The target was the putative bacterial tautomerase YusQ, or possibly one domain of it: MPLTRIALRAGKPAEYRKALADGIQRSLVDTFNVPKDDMFMLITEHEPGNLIYDRHYLNIERSDDFVVIQLTVSNTRTLEQKKALYRRIVDELAESPGLRREDVFINLVEVEKENWSFGNGLCQYSRSSV

The starting binder was a nanobody (VHH), numbered sequentially along the chain: EVQLQASGGGLVQAGGSLRLSCAASGRRSRGRQKAWFRQAPGKEREFVTAIRWILGETSYTDSVKGRFTISRDNAKNTVYLEMNSLKPEDTAVYYCATRAGATLRELRDPDGYDYWGQGTQVTVSS

Computed backbone of the complex, before any changes:
């Protein structure tokens, strides 16, 4: 069950933001075995001056189309699955909505399953048999 | 994978108009950026215009600004080039091309395009 945060510069049309969300979801489904309907995403738009980044960090040239993707997931995936996820996200987004691979910044945050409460104040993952 | 079919060329008198079409098909063709390039005999292929497909942002080479318009039909997955006030120096084979991800500036570089149509001849007589 991933929680996805997408941060980008304001002014992109709704179709662009939808393509970002859909491409990330397909990547999670295919590389992290996420169920197709497990989708929780927040998209935040930032005015110029409220999205600040190093345009050259690690000799990667970044444009005004720079996007931050922060994924919070349970700590149940291998390093190879993580590498596949990163590669798949940039490939999906380059095809639609047409985002340069250099402009995709991914941060993966792993948490214990017990760190989820999906509603009602319950810890649903604390043992499905109970 | 992506196939591009360009059409609409022909012979026209100076000052005339033409509309070129480029239908795209194939896997994952619908989100890709599209461009028009042209090549006159004995010359290098040059950038004419491009569109960032989902964003709708356009770029034009200086010599065609105000005369040429790129547009899209998303339902038909087709890019168009409306050419008005044509000049003899517009005579060339016009190629459509597509690529993944790019800034508007990067769309001018032909080396970034991995799929090309076969081209359509435009001839402008004086």
């Amino acid at each position: 069950m991933p929680l996805t945060r997408i941060a980008l510069r304001a002014g992109k049309p709704a179709e662009y933001r939808k393509a970002l969300a859909d491409g990330i979801q397909r990547s999670l489904v295919d590389t992290f075995n996420v169920p197709k309907d497990d989708m929780f995403m927040l998209i935040t738009e930032h005015e110029p001056g409220n999205l600040i980044y190093d345009r050259h960090y690690l000799n990667i040239e970044r444009s005004d189309d720079f996007v931050v993707i922060q994924l919070t997931v349970s700590n149940t995936r291998t390093l190879e699955q993580k590498k596949a996820l990163y590669r798949r996200i940039v490939d999906e987004l380059a095809e639609s909505p047409g985002l340069r691979r250099e402009d995709v910044f991914i941060n993966l945050v792993e948490v214990e399953k017990e760190n989820w409460s999906f509603g009602n104040g319950l810890c649903q993952y604390s043992r499905s048999s109970v | 994978e992506v196939q591009l079919q360009a059409s609409g060329g022909g012979l026209v008198q100076a000052g005339g108009s033409l509309r070129l079409s480029c239908a795209a098909s194939g896997r994952r063709s619908r989100g890709r950026q599209k461009a028009w390039f042209r090549q006159a005999p004995g010359k290098e292929r040059e950038f004419v215009t491009a569109i960032r497909w989902i964003l709708g942002e356009t770029s034009y080479t200086d010599s065609v600004k105000g005369r040429f318009t790129i547009s899209r039909d998303n339902a038909k997955n087709t890019v168009y080039l409306e050419m008005n006030s044509l000049k003899p120096e517009d005579t060339a084979v016009y190629y459509c091309a597509t690529r993944a991800g790019a800034t508007l500036r990067e769309l001018r570089d032909p080396d970034g395009y991995d799929y090309w149509g076969q081209g359509t001849q435009v001839t402008v007589s004086s």

All structures and effects on binding were computed rather than measured, with outcomes reflecting how a prediction model scored each interface.

## Step 1: S29G

Binder Ser29, in the CDR1 loop, had no consistent contact with the target. Swapping it for glycine was favored by the calculation, and the variant became the parent, the design on which further swaps were made.

Gly29 only grazed target Glu95, but its neighbors changed too. Binder Arg28 moved its salt bridge from target Glu92 to Glu95, and binder Gly31 gained a backbone-to-backbone hydrogen bond with Glu95. The loop seemed to have resettled around this glutamate, although these contacts alone did not establish the cause of the gain.

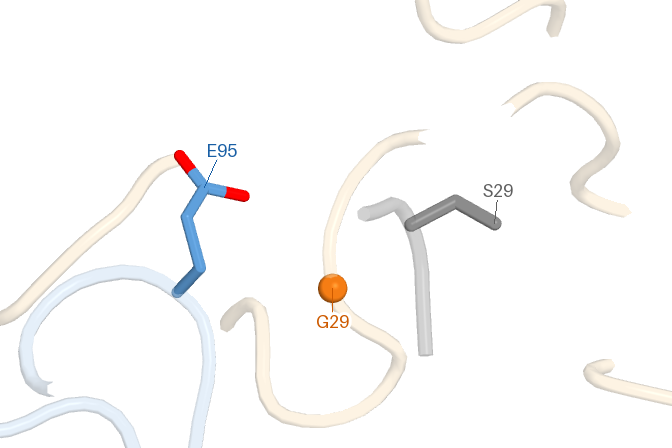
S29G is shown beside target Glu95, with the old binder laid onto the new pose, the old side chain in gray, the new residue in orange and the target in blue. The close-ups each come from a single predicted structure, whose polar contacts are dashed; the text counts only contacts that most of the models share.

## Step 2: T103Y+E106Y

Two binder residues in CDR3 became tyrosine. Thr103 had brushed target Ser63 and Arg100, while Glu106 had rested against Arg100 and formed a salt bridge with it. By the score, the pair was far inferior to the parent.

The variant could not be placed confidently on the target. Losing the negative charge or adding two bulky rings could have been responsible, and this step did not separate the two.

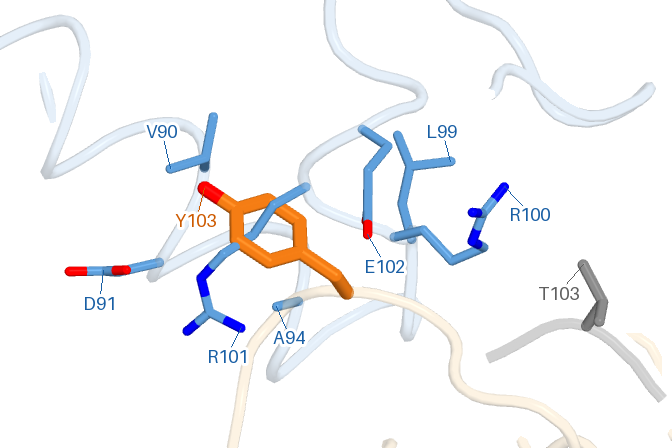
T103Y is laid onto the parent's pose, near target residues including Val90, Ala94, Leu99 and Arg100.

## Step 3: G29T

Threonine replaced binder Gly29, which had made glancing contact with target Glu95. The result was about level with the parent, so glycine stayed.

Thr29 found no stable partner. Binder Arg28 lost its packing and salt bridge with target Glu95, and binder Gly31 lost its backbone hydrogen bond there. Since those losses cost little, the contacts gained in step 1 probably did not explain that improvement by themselves.

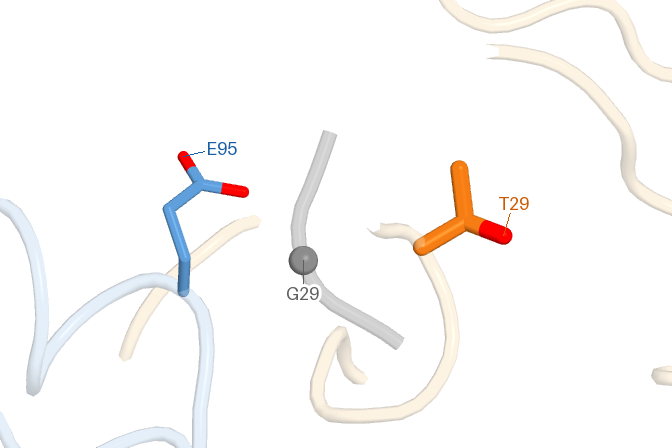
G29T is shown next to target Glu95.

## Step 4: R52N

Binder Arg52, in CDR2, formed a salt bridge with target Asp65 while lying near the like charge of target Lys12. The calculation strongly disfavored its swap to asparagine.

No reliable pose emerged. Asparagine is short and neutral, so any relief from repulsion by Lys12 was probably outweighed by the loss of the charge pair with Asp65.

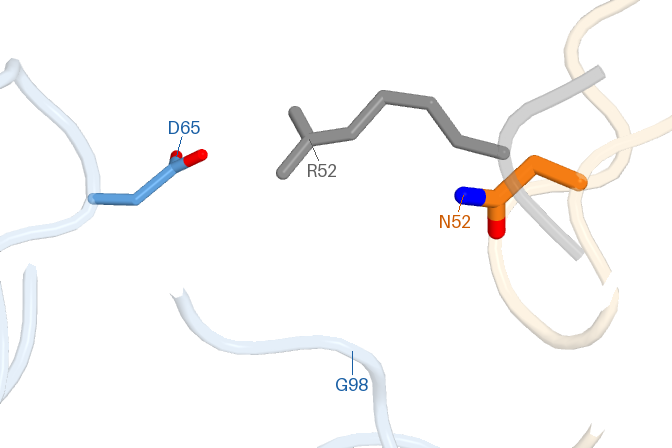
R52N is shown with target Asp65 and Gly98.

## Step 5: E106W

This swap put tryptophan in place of binder Glu106, the packing and salt-bridge partner of target Arg100. It proved far inferior by the score, and the glutamate was kept.

The binder's position became uncertain. An aromatic ring can stack against arginine, but here tryptophan apparently could not stand in for an opposite charge, or was too large for the space.

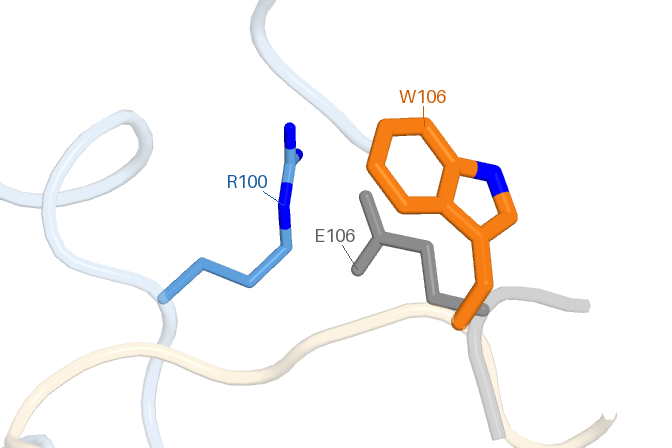
E106W is overlaid on the parent's pose beside target Arg100.

## Step 6: R32I+Q33N

Two neighbors in the binder's CDR1 changed together, to isoleucine and asparagine. Arg32 had engaged target Glu95 through packing, a salt bridge and a hydrogen bond between backbones. Gln33 had hydrogen-bonded to the backbone of target Gly98. The combination was heavily disfavored by the calculation.

There was no trustworthy complex to inspect. Isoleucine cannot form a salt bridge, and asparagine reaches less far than glutamine, so either swap or both might have done the damage.

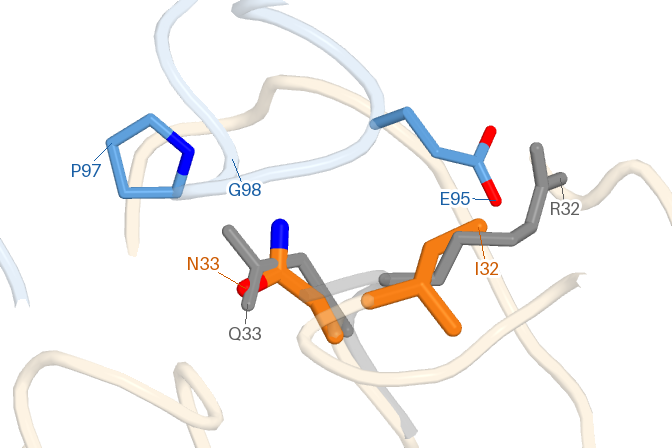
R32I+Q33N is shown with target Glu95, Pro97 and Gly98.

## Step 7: T103W

Binder Thr103, in light contact with target Ser63 and Arg100, was swapped on its own for tryptophan. The score rated the variant far inferior to the parent.

The prediction did not settle on a convincing arrangement. Crowding was a plausible cause, and would also fit the tyrosine in step 2. A residue that makes little contact does not necessarily have room to grow.

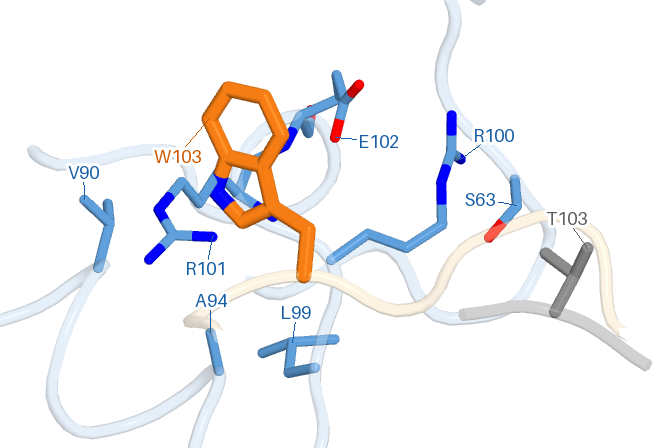
T103W is laid onto the parent's pose among target residues including Ser63, Ala94, Leu99 and Arg100.

## Step 8: G29R

Binder Gly29, still just skimming target Glu95, became arginine. The calculation showed no real preference, and the parent remained unchanged.

Arg29 packed against target Arg26 and Ser96, which brought two positive charges close together. Binder Glu106 also came near a like charge, target Glu102. Added packing may have offset repulsion, but with glycine, threonine and arginine faring similarly, the simpler inference was that this position tolerated very different side chains.

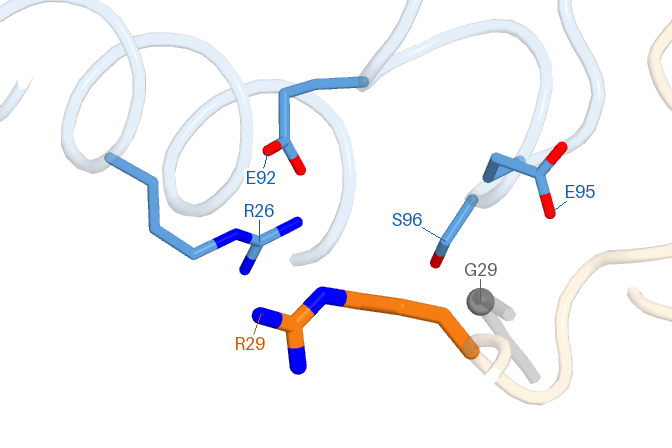
G29R is shown with target Arg26, Glu92, Glu95 and Ser96.

## Step 9: A100G

In CDR3, binder Ala100 sat against target Ala94, and a swap to glycine removed its methyl group. The variant was roughly equal to the parent by the score and was not carried forward.

Gly100 kept only a faint contact with Ala94. Binder Arg28 lost its packing and salt bridge with target Glu95, while binder Arg52 was no longer close to target Lys12. Either these changes balanced out, or neither the methyl group nor the Arg28 salt bridge contributed much.

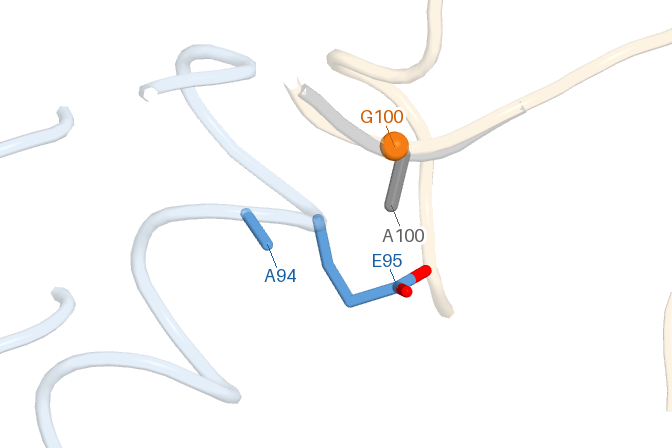
A100G is shown beside target Ala94 and Glu95.

## Step 10: R32K

Lysine replaced binder Arg32, which had held target Glu95 through both side chain and backbone. Although the positive charge was preserved, the calculation disfavored the swap by a wide margin.

No dependable pose was found. Arginine's flat guanidinium group reaches farther than lysine's amine and can meet both oxygens of a carboxylate, so geometry probably mattered as well as charge. This also made the loss of Arg32 a plausible cause of the result in step 6.

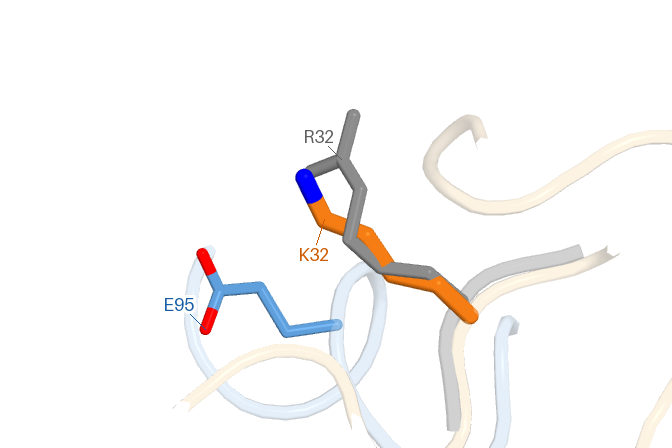
R32K is shown with target Glu95.

## Step 11: Q33H

Binder Gln33, hydrogen-bonded to the backbone of target Gly98, was swapped for histidine. This design was superior by the score and became the new parent.

His33 kept the hydrogen bond and also packed against Gly98. Glycine leaves its backbone exposed, which may suit a flat ring that can cover the surface while still making a polar contact. Binder Arg28 lost its packing and salt bridge with target Glu95, again suggesting that these were dispensable.

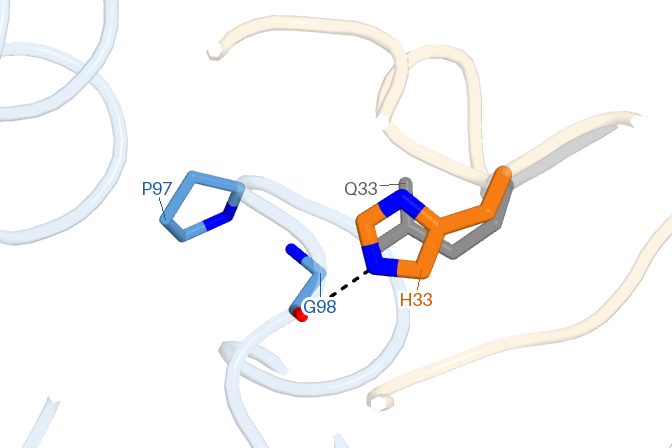
Q33H is shown with target Pro97 and Gly98.

## Step 12: R52V

Valine took the place of binder Arg52, the salt-bridge partner of target Asp65. The outcome was far inferior by the score, so arginine stayed.

The model could not position this variant with confidence. A polar replacement and a hydrophobic one had now fared alike, which pointed to what both lacked: a long, positively charged side chain able to reach Asp65.

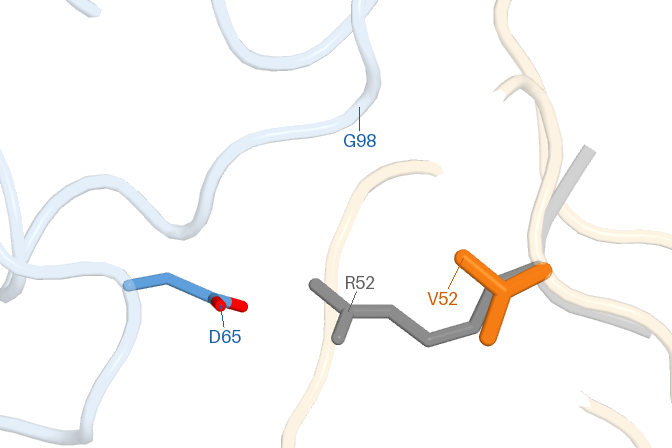
R52V is overlaid on the parent's pose with target Asp65 and Gly98.

## Step 13: G31T+A102Y

Binder Gly31 in CDR1 became threonine, and binder Ala102 in CDR3 became tyrosine. Both had made backbone-to-backbone hydrogen bonds, Gly31 with target Glu95 and Ala102 with target Gly98. The calculation sharply disfavored the pair.

The predicted complex was too uncertain for its contacts to be read. Such hydrogen bonds require the chains to approach closely, and larger side chains may have obstructed that approach or reshaped a loop. Neither swap could be blamed individually.

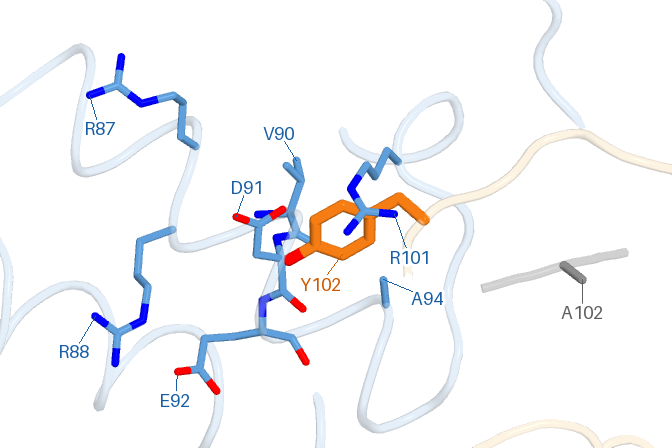
A102Y is laid onto the parent's pose near target residues including Arg87, Val90, Asp91 and Ala94.

## Step 14: A100P+T103I

Proline replaced binder Ala100, which lay against target Ala94, and isoleucine replaced binder Thr103, which in this parent packed against target Arg100. Together the swaps were favored by the calculation, and both were carried forward.

Pro100 and Ile103 kept the same packing partners, so the contacts did not explain the gain. Proline may have steadied CDR3 in a useful shape. Isoleucine, branched like threonine but nonpolar, may have suited the hydrocarbon stem of target Arg100 without the bulk of an aromatic ring. Their separate contributions remained unknown.

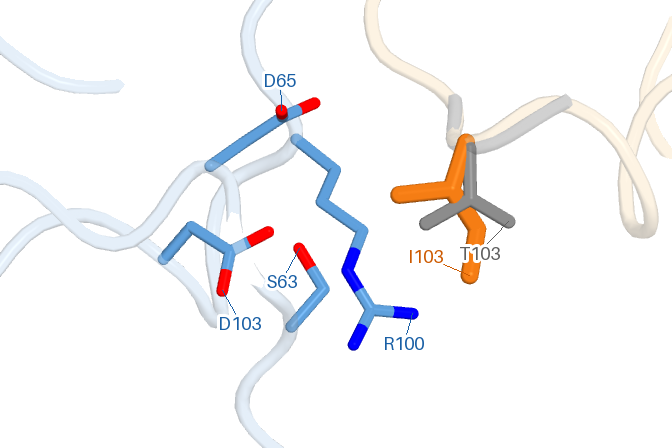
T103I is shown with target Ser63, Asp65, Arg100 and Asp103.

## Step 15: R28N+R52N

Two binder arginines became asparagine. In the parent, Arg28 was once more resting against target Glu95, and Arg52 retained its salt bridge with target Asp65. By the score, the variant was far inferior.

It yielded no credible pose. R52N alone had been enough for a large drop in step 4, so losing the Asp65 salt bridge was the likeliest reason, and the effect of R28N could not be judged.

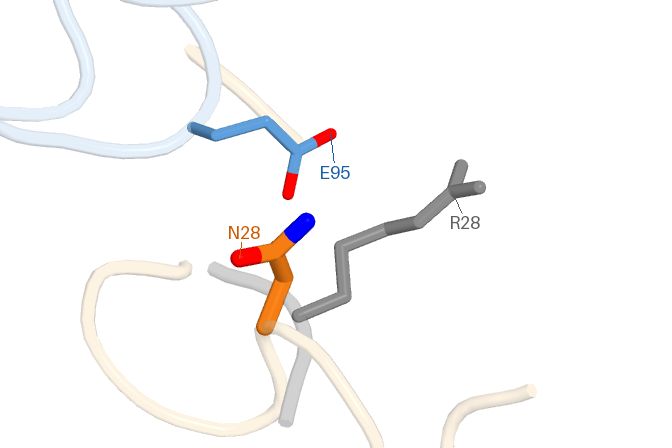
R28N is overlaid on the parent's pose beside target Glu95.

## The resulting design

The best design came from step 14 and carried S29G+Q33H+A100P+T103I. It was far superior to the starting nanobody by the score, and its interface was predicted with confidence.

Its sequence was: EVQLQASGGGLVQAGGSLRLSCAASGRRGRGRHKAWFRQAPGKEREFVTAIRWILGETSYTDSVKGRFTISRDNAKNTVYLEMNSLKPEDTAVYYCATRPGAILRELRDPDGYDYWGQGTQVTVSS

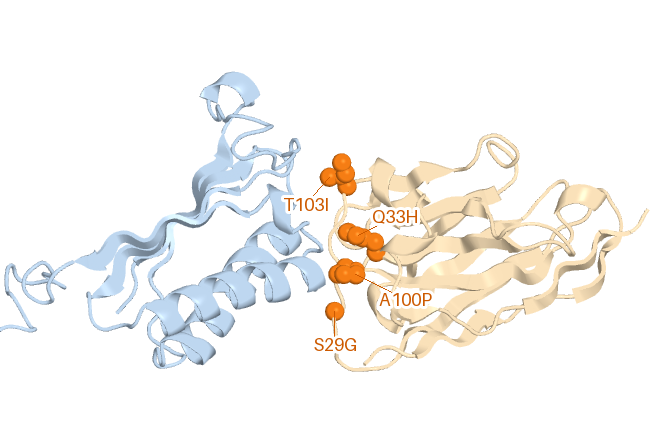
The whole final complex is shown with the target in pale blue, the binder in pale orange and the side chains that differ from the start as orange spheres.

## What the predictions favored for YusQ

The predictions favored a binder that matched the target's charges: binder Arg32 with target Glu95, binder Arg52 with target Asp65, and binder Glu106 with target Arg100. Every variant that altered one of these was strongly disfavored, even with lysine at position 32.

The modelled interface also relied on a close fit along target Ala94 to Gly98, where binder Gly31, Arg32, Gly101 and Ala102 made hydrogen bonds between backbones. Keeping the small residues there looked prudent, although none of them was swapped alone. Histidine was favored at binder position 33, against target Gly98, as was the combination of proline at binder position 100 and a moderately sized nonpolar residue, isoleucine, at 103. Binder Ile54 and Leu55 supplied hydrophobic packing around target Tyr16 but were never varied. Binder position 29 was more permissive, with glycine favored over serine and about matched by threonine or arginine.

For predicted binding, the changes to avoid were replacing binder Arg32, putting a short neutral residue at 52, placing large aromatic rings at 103 or 106, and enlarging 31 and 102 together.